The starting design is an antibody Fv that sits against a helical surface of an RNA polymerase sigma factor from Photobacterium. Its heavy chain (HC) supplies the contacts, while its light chain (LC) stays out of the interface.

Target sequence: MNILNNGLLNESDLICFFQKNRIKRNEIFSLLIKPYWSSLYSRCMYRINDRSSIDDVVQDVLLRIYQALPKYFHKGMFKTWIYTIADNVCYSHLAKKMIYNKKKHFNK

Starting design: VH: QVQLVESGGNVVQPGRSLRLSCTASGFISIFTDFHWVRQAPDKGLEWVAIIRQQSGRQFYADSVKGRFTISRDNSKDTLYLQMNSLRAEDTAVYYCAKSNRQFYQYYGMDVWGQGTTVTVSS VL: DIQMTQSPSTLSASVGDRVTITCRASQSISSNLAWYQQKPGKAPKLLIYKASTLQSGVPSRFSGSGSGTEFTLTISGLQPDDFATYYCQQYNSGYTFGQGTKVEIK

Residues are numbered sequentially along each chain, not by an antibody scheme. In CDR-H1, HC Phe27, Ile30 and Phe31 lie along the target helix around Ser30. In CDR-H2, HC Gln54 and Ser55 reach target Trp37 and Tyr41, while HC Arg52 and Arg57 form salt bridges with target Asp55. In CDR-H3, HC Phe103 rests against target Leu62, Leu63 and Tyr66, and HC Tyr104 meets target Asp56, Gln59 and Asp60.

Each design below is one edit away from the incumbent, the best design so far. All structures and binding effects are model predictions, so experiments might show something different.

## Design 1: HC Arg101

Changing HC arginine 101 to tyrosine makes predicted affinity rise. The arginine lies against target Gln59 and so does the tyrosine, but HC Tyr104 now gains a backbone hydrogen bond to that same glutamine. A neutral, fairly rigid ring may settle CDR-H3 against the helix better than a flexible, charged chain does. The edit is carried forward.

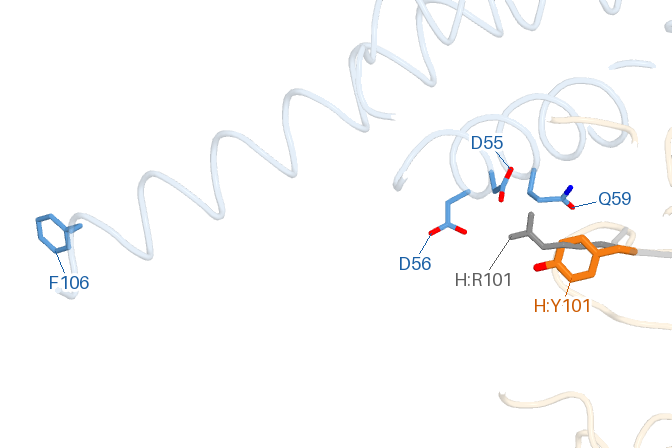
HC arginine 101 to tyrosine, with the old side chain in gray, the new one in orange, and target Asp55, Asp56, Gln59 and Phe106 in blue. Throughout, dashed lines are the polar contacts of just the one model drawn; the discussion ignores those that don't recur across predictions.

## Design 2: HC Gln102

Next door, HC glutamine 102 becomes isoleucine, and predicted affinity rises. The glutamine's hydrogen bond to target Asn26 disappears, and the isoleucine only grazes Asn26 and Gln59. Meanwhile, HC Phe31 comes into contact with target Asn26. The benefit may be indirect, with the branched side chain shaping the loop or leaving room for the phenylalanine. This design becomes the incumbent.

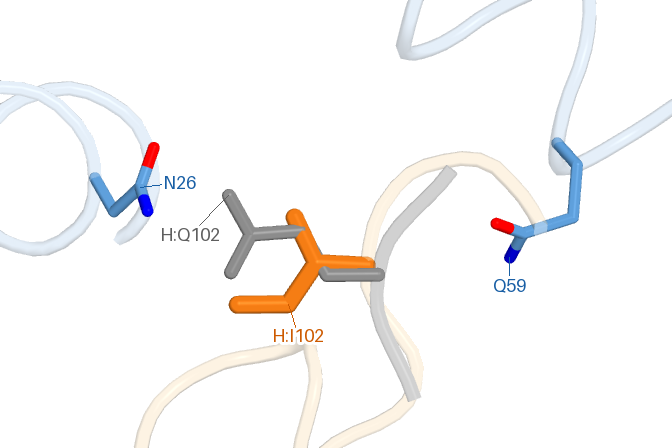
HC glutamine 102 to isoleucine, beside target Asn26 and Gln59.

## Design 3: HC Gly56

With the edit of HC glycine 56 to arginine, predicted affinity rises. The glycine has no lasting contact with the target, whereas the arginine lies against target Tyr41 and makes a backbone hydrogen bond to target Arg51. Its neighbor HC Ser55 also settles against target Ile54 and Asp55. Arginine's long chain and flat, charged tip suit an aromatic ring, which plausibly helps anchor CDR-H2. The edit joins the previous two in the incumbent.

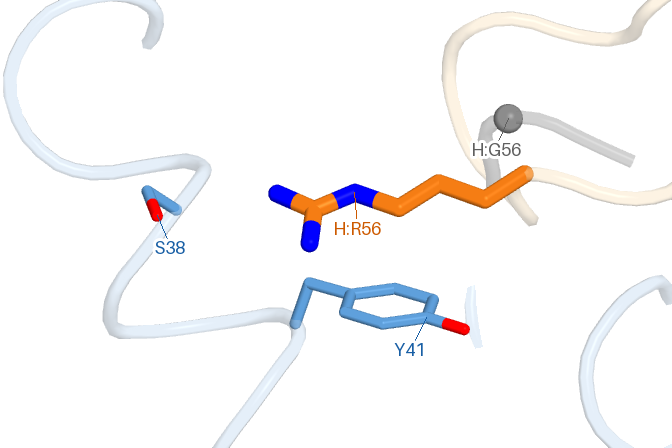
HC glycine 56 to arginine, with target Ser38 and Tyr41.

## Design 4: HC Ile102

HC isoleucine 102 changes to leucine, and predicted affinity falls. Leucine makes fuller contact with target Asn26 than isoleucine does, but HC Phe27 loses touch with target Ser30. These side chains are isomers, so shape is the likely issue: moving the branch away from the backbone may disturb how nearby CDR-H1 sits. Isoleucine stays.

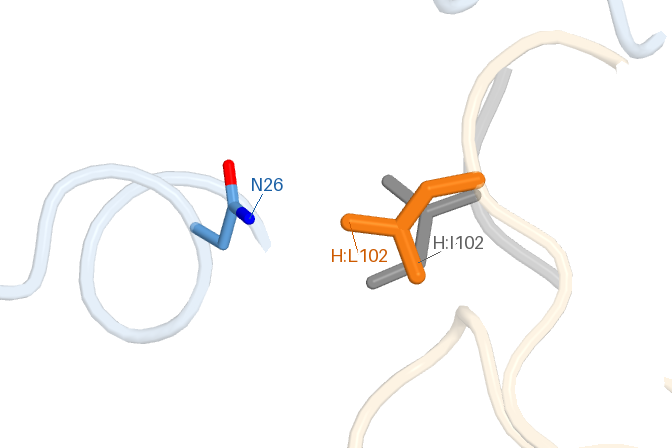
HC isoleucine 102 to leucine, next to target Asn26.

## Design 5: HC Tyr104

When HC tyrosine 104 is changed to glycine, predicted affinity falls. The tyrosine lies across target Asp56 and Gln59, hydrogen bonding to the backbone of Asp56 and to Asp60. Glycine keeps only the backbone hydrogen bond to target Gln59, which needs no side chain. Losing the ring and its hydroxyl probably accounts for the drop, and the incumbent stands.

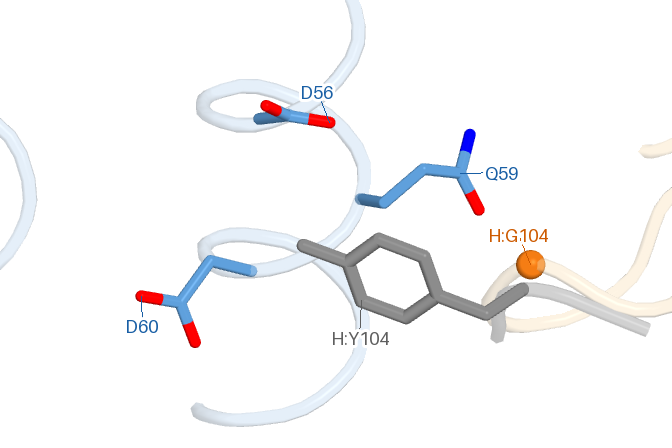
HC tyrosine 104 to glycine, with target Asp56, Gln59 and Asp60.

## Design 6: HC Ser55

Editing HC serine 55 to asparagine makes predicted affinity fall sharply. Asparagine still hydrogen bonds to target Asp55, but lacks serine's backbone hydrogen bond to target Tyr41 and its contact with Ile54. On either side, HC Gln54 leaves target Val58 and Leu62, and HC Arg56 loses its backbone bond to target Arg51. Even a modestly larger side chain seems to push this loop out of place. The edit is dropped.

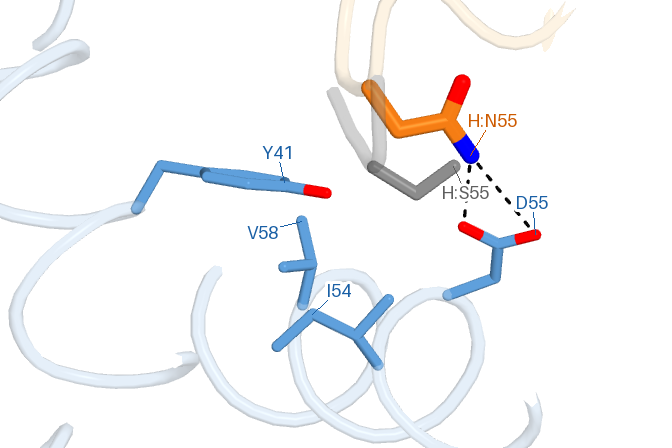
HC serine 55 to asparagine, among target Tyr41, Ile54, Asp55 and Val58.

## Design 7: HC Tyr101

This design takes HC tyrosine 101 to aspartate, and predicted affinity falls steeply. Aspartate hardly reaches target Gln59, and the binder shifts. HC Tyr104 picks up target Lys104, but HC Gln54 loses its backbone bond to target Trp37 and its contact with Val58, while HC Ser55 leaves target Ile54. A short, negative side chain is probably a poor match for a helix carrying Asp55, Asp56 and Asp60. Tyrosine remains.

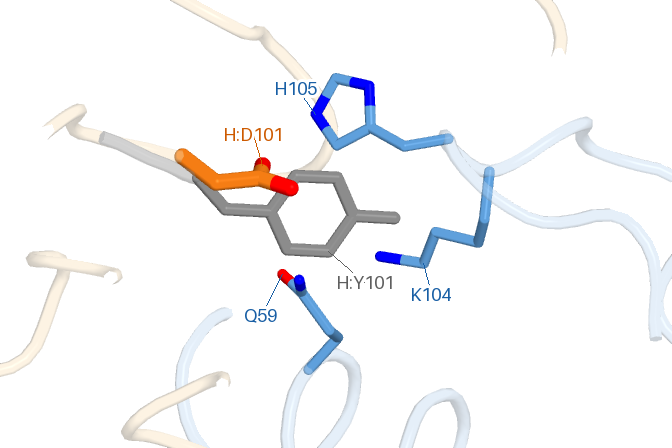
HC tyrosine 101 to aspartate, with target Gln59, Lys104 and His105.

## Design 8: HC Asp33

Changing HC aspartate 33 to asparagine leaves predicted affinity about the same. Neither residue keeps up a contact with the target from this spot in CDR-H1. The edit removes a charge while roughly preserving shape, which suggests that the charge matters little here. The incumbent keeps its aspartate.

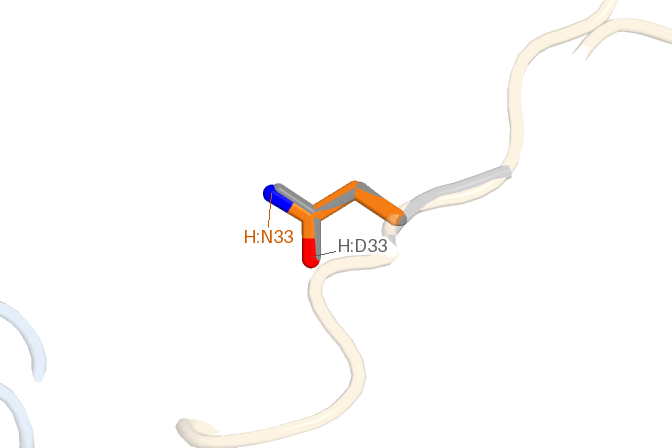
HC aspartate 33 to asparagine, with no target residue near enough to draw.

## Design 9: HC Ile30

HC isoleucine 30 becomes serine, and predicted affinity falls a long way. In the incumbent, isoleucine nestles against target Ser30, Ile33 and Trp37 and makes a backbone hydrogen bond to Ser30. The variant cannot be placed reliably on the target, so its contacts are unknown. A small polar side chain presumably cannot cover this largely hydrophobic patch. The edit is not kept.

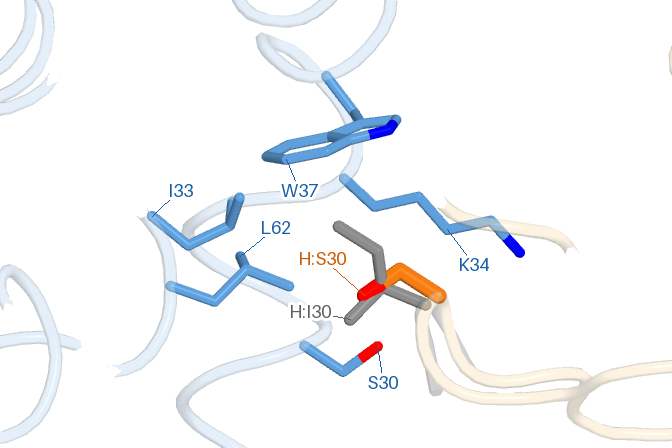
HC isoleucine 30 to serine, laid onto the incumbent's pose beside target Ser30, Ile33, Lys34, Trp37 and Leu62.

## Design 10: HC Tyr106

After the edit of HC tyrosine 106 to aspartate, predicted affinity holds roughly steady. Although the position belongs to CDR-H3, neither side chain consistently touches the target. That may be why a substitution that is so costly at HC position 101 is tolerated here. The incumbent is unchanged.

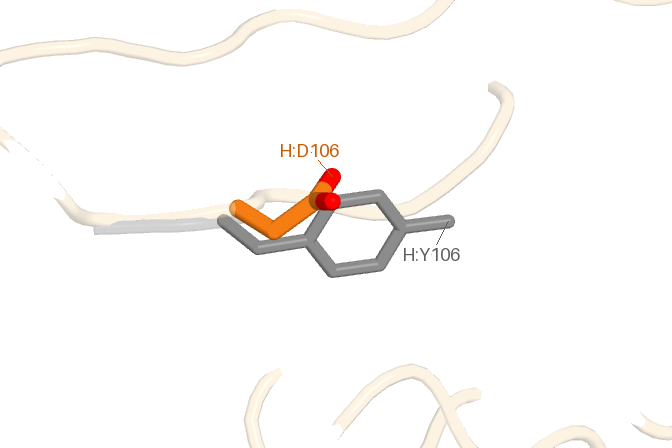
HC tyrosine 106 to aspartate, with no target residue close enough to show.

## Design 11: HC Tyr104

Switching HC tyrosine 104 to isoleucine brings a large fall in predicted affinity. Isoleucine retains the contact and backbone bond with target Gln59 but gives up Asp56 and Asp60. Other loops lose ground too: HC Phe31 parts from target Asn26, HC Gln54 from target Val58, and HC Ser55 from target Ile54. This wider disturbance, perhaps caused by bulk close to the backbone, could explain why isoleucine costs more than glycine. Tyrosine stays.

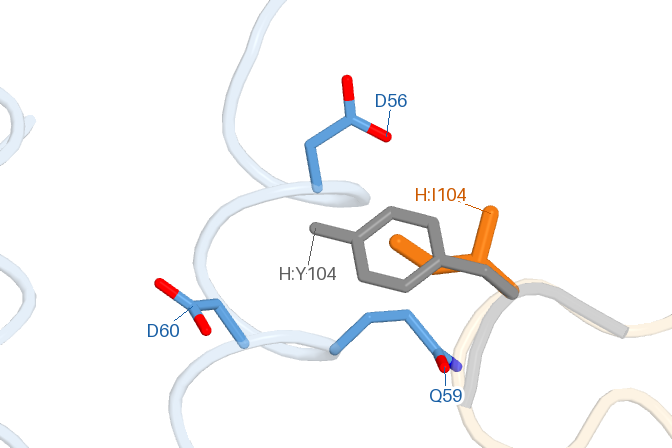
HC tyrosine 104 to isoleucine, facing target Asp56, Gln59 and Asp60.

## Design 12: HC Ile30

With HC isoleucine 30 changed to leucine, predicted affinity barely moves. Leucine preserves the backbone hydrogen bond and the contacts with target Ser30, Ile33 and Trp37. It also reaches target Leu62, while HC Phe27 loses contact with target Ser30. The patch appears to accept either aliphatic shape, but with no clear gain the incumbent keeps isoleucine.

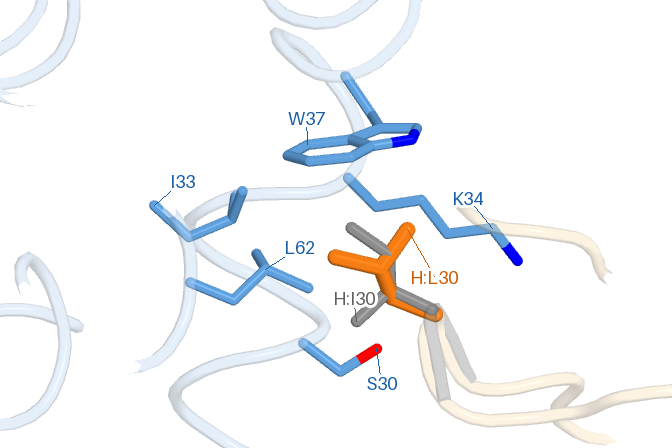
HC isoleucine 30 to leucine, among target Ser30, Ile33, Lys34, Trp37 and Leu62.

## Design 13: HC Asn100

The edit is HC asparagine 100 to glutamate, and predicted affinity is essentially unchanged. Neither residue has a stable contact with the target. A negative charge seems acceptable here, right beside HC Tyr101, probably because this position does not engage the target's acidic helix. The edit is not carried forward.

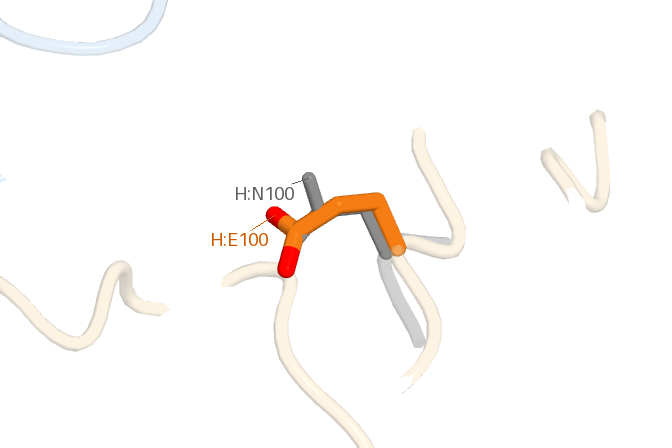
HC asparagine 100 to glutamate, with no target residue within drawing distance.

## Design 14: HC Ile102

On changing HC isoleucine 102 to arginine, predicted affinity falls. Arginine rests against target Asn26, which isoleucine only brushes, and the contacts alone do not explain the loss. Glutamine, leucine and arginine all engage that asparagine more and all fare worse, hinting that isoleucine's value lies in how it shapes the loop. The incumbent stands.

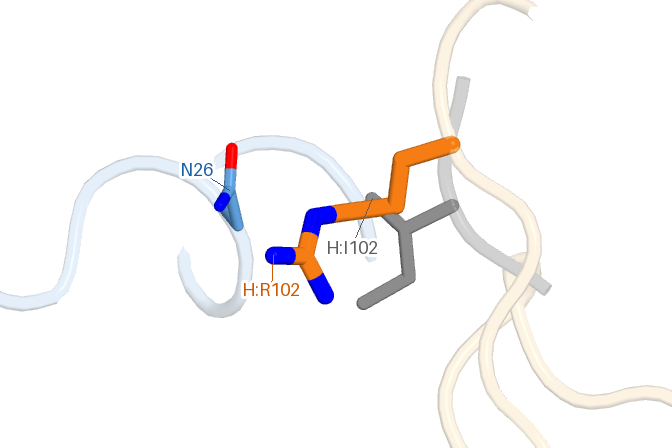
HC isoleucine 102 to arginine, beside target Asn26.

## Design 15: HC Ser55

HC serine 55 goes to methionine, and predicted affinity falls sharply. Methionine touches target Asp55 and Gln59, but the hydrogen bonds to target Asp55 and Tyr41 are gone, as is the contact with Ile54. HC Gln54 loses target Val58, and both the backbone bond from HC Arg56 and the packing from HC Arg57 onto target Arg51 disappear. Together with the asparagine result, this points to a site with little spare room. Serine is retained.

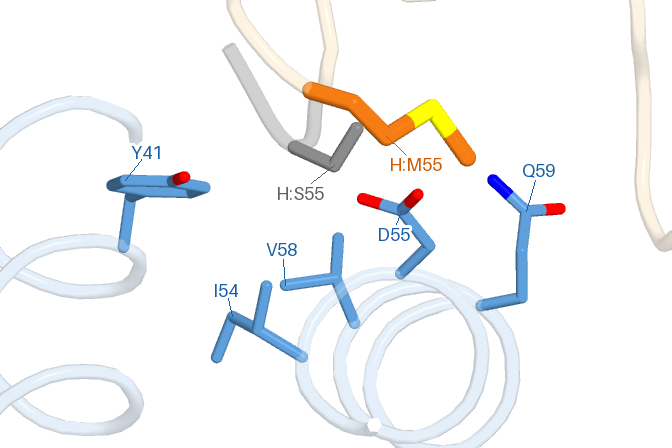
HC serine 55 to methionine, with target Tyr41, Ile54, Asp55, Val58 and Gln59.

## Design 16: HC Tyr104

Editing HC tyrosine 104 to tryptophan keeps predicted affinity about level. Tryptophan holds the backbone bond to target Gln59, hydrogen bonds to Asp56, and lies against Gln59, Asp60 and Leu63. Tyrosine's hydrogen bond to target Asp60 is lost, but the broader ring may compensate. Either aromatic hydrogen bond donor seems to serve, and the incumbent keeps tyrosine.

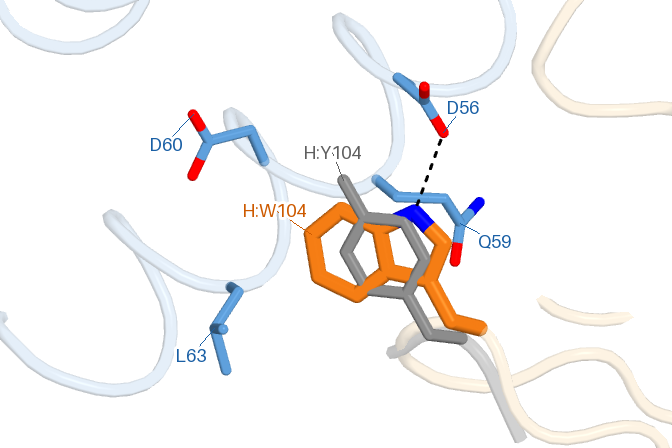
HC tyrosine 104 to tryptophan, with target Asp56, Gln59, Asp60 and Leu63.

## Design 17: HC Ile30

Taking HC isoleucine 30 to tyrosine makes predicted affinity fall steeply. As with serine, the variant's position on the target is too uncertain to read contacts from. Since leucine is tolerated, a reasonable inference is that tyrosine is too bulky, or too polar at its tip, for the space beside target Ile33 and Trp37. Isoleucine remains.

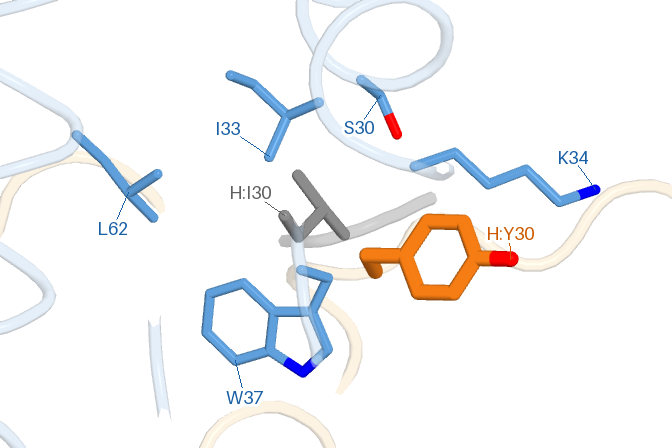
HC isoleucine 30 to tyrosine, overlaid on the incumbent's pose with target Ser30, Ile33, Lys34, Trp37 and Leu62.

## Design 18: HC Gln54

When HC glutamine 54 changes to phenylalanine, predicted affinity falls heavily. Glutamine touches target Trp37, Val58 and Leu62, with a backbone hydrogen bond to Trp37 and a further hydrogen bond to Gln59. Phenylalanine contacts target Trp37, Leu40, Tyr41 and Val58 but makes neither bond. Elsewhere, HC Gln53 gains contact with target Trp37, HC Tyr104 no longer lies against target Asp56, and the positive charges of HC Arg57 and target Arg51 move apart. The new hydrophobic contacts apparently cannot replace glutamine's polar anchoring, and the edit is dropped.

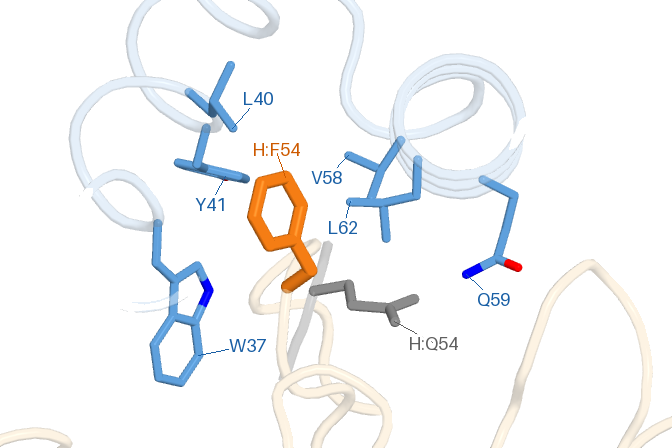
HC glutamine 54 to phenylalanine, among target Trp37, Leu40, Tyr41, Val58, Gln59 and Leu62.

## The final incumbent

The best overall is design 3, which combines HC arginine 101 to tyrosine, glutamine 102 to isoleucine and glycine 56 to arginine with an unchanged LC. Its predicted affinity is far above that of the starting design, and its interface is modelled with confidence.

Final design: VH: QVQLVESGGNVVQPGRSLRLSCTASGFISIFTDFHWVRQAPDKGLEWVAIIRQQSRRQFYADSVKGRFTISRDNSKDTLYLQMNSLRAEDTAVYYCAKSNYIFYQYYGMDVWGQGTTVTVSS VL: DIQMTQSPSTLSASVGDRVTITCRASQSISSNLAWYQQKPGKAPKLLIYKASTLQSGVPSRFSGSGSGTEFTLTISGLQPDDFATYYCQQYNSGYTFGQGTKVEIK

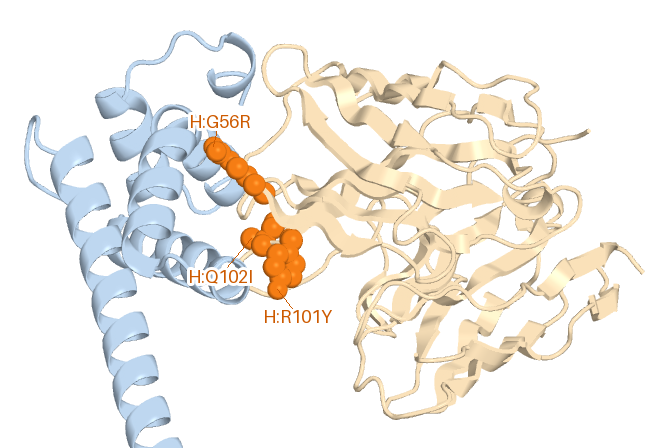
The whole final complex, with the target in pale blue, the binder in pale orange and the side chains that differ from the start as orange spheres.

## What this target wants

The predictions favor a binder that engages the target with all three HC loops. In CDR-H1, that means a medium-sized aliphatic residue, isoleucine or leucine, at HC position 30 against target Ile33 and Trp37. In CDR-H2, it means a hydrogen-bonding glutamine at HC position 54, a small serine at 55 beside target Asp55, and an arginine at 56 reaching target Tyr41. The salt bridges from HC Arg52 and Arg57 and the hydrophobic contacts of HC Phe103 are present in both the starting and final designs, though no edit tests them.

In CDR-H3, the predictions favor tyrosine at HC position 101 against target Gln59, isoleucine at 102 despite its light contact, and tyrosine or tryptophan at 104 facing target Asp56 and Asp60. The edits tried at HC positions 33, 100 and 106, which lack steady contacts, make little difference.

They disfavor serine or tyrosine at HC position 30, phenylalanine at 54, larger side chains at 55, a negative charge at 101, leucine or arginine at 102, and loss of the aromatic ring at 104. On this surface, a side chain is predicted to do best when it fits its own site and lets the surrounding residues keep their contacts.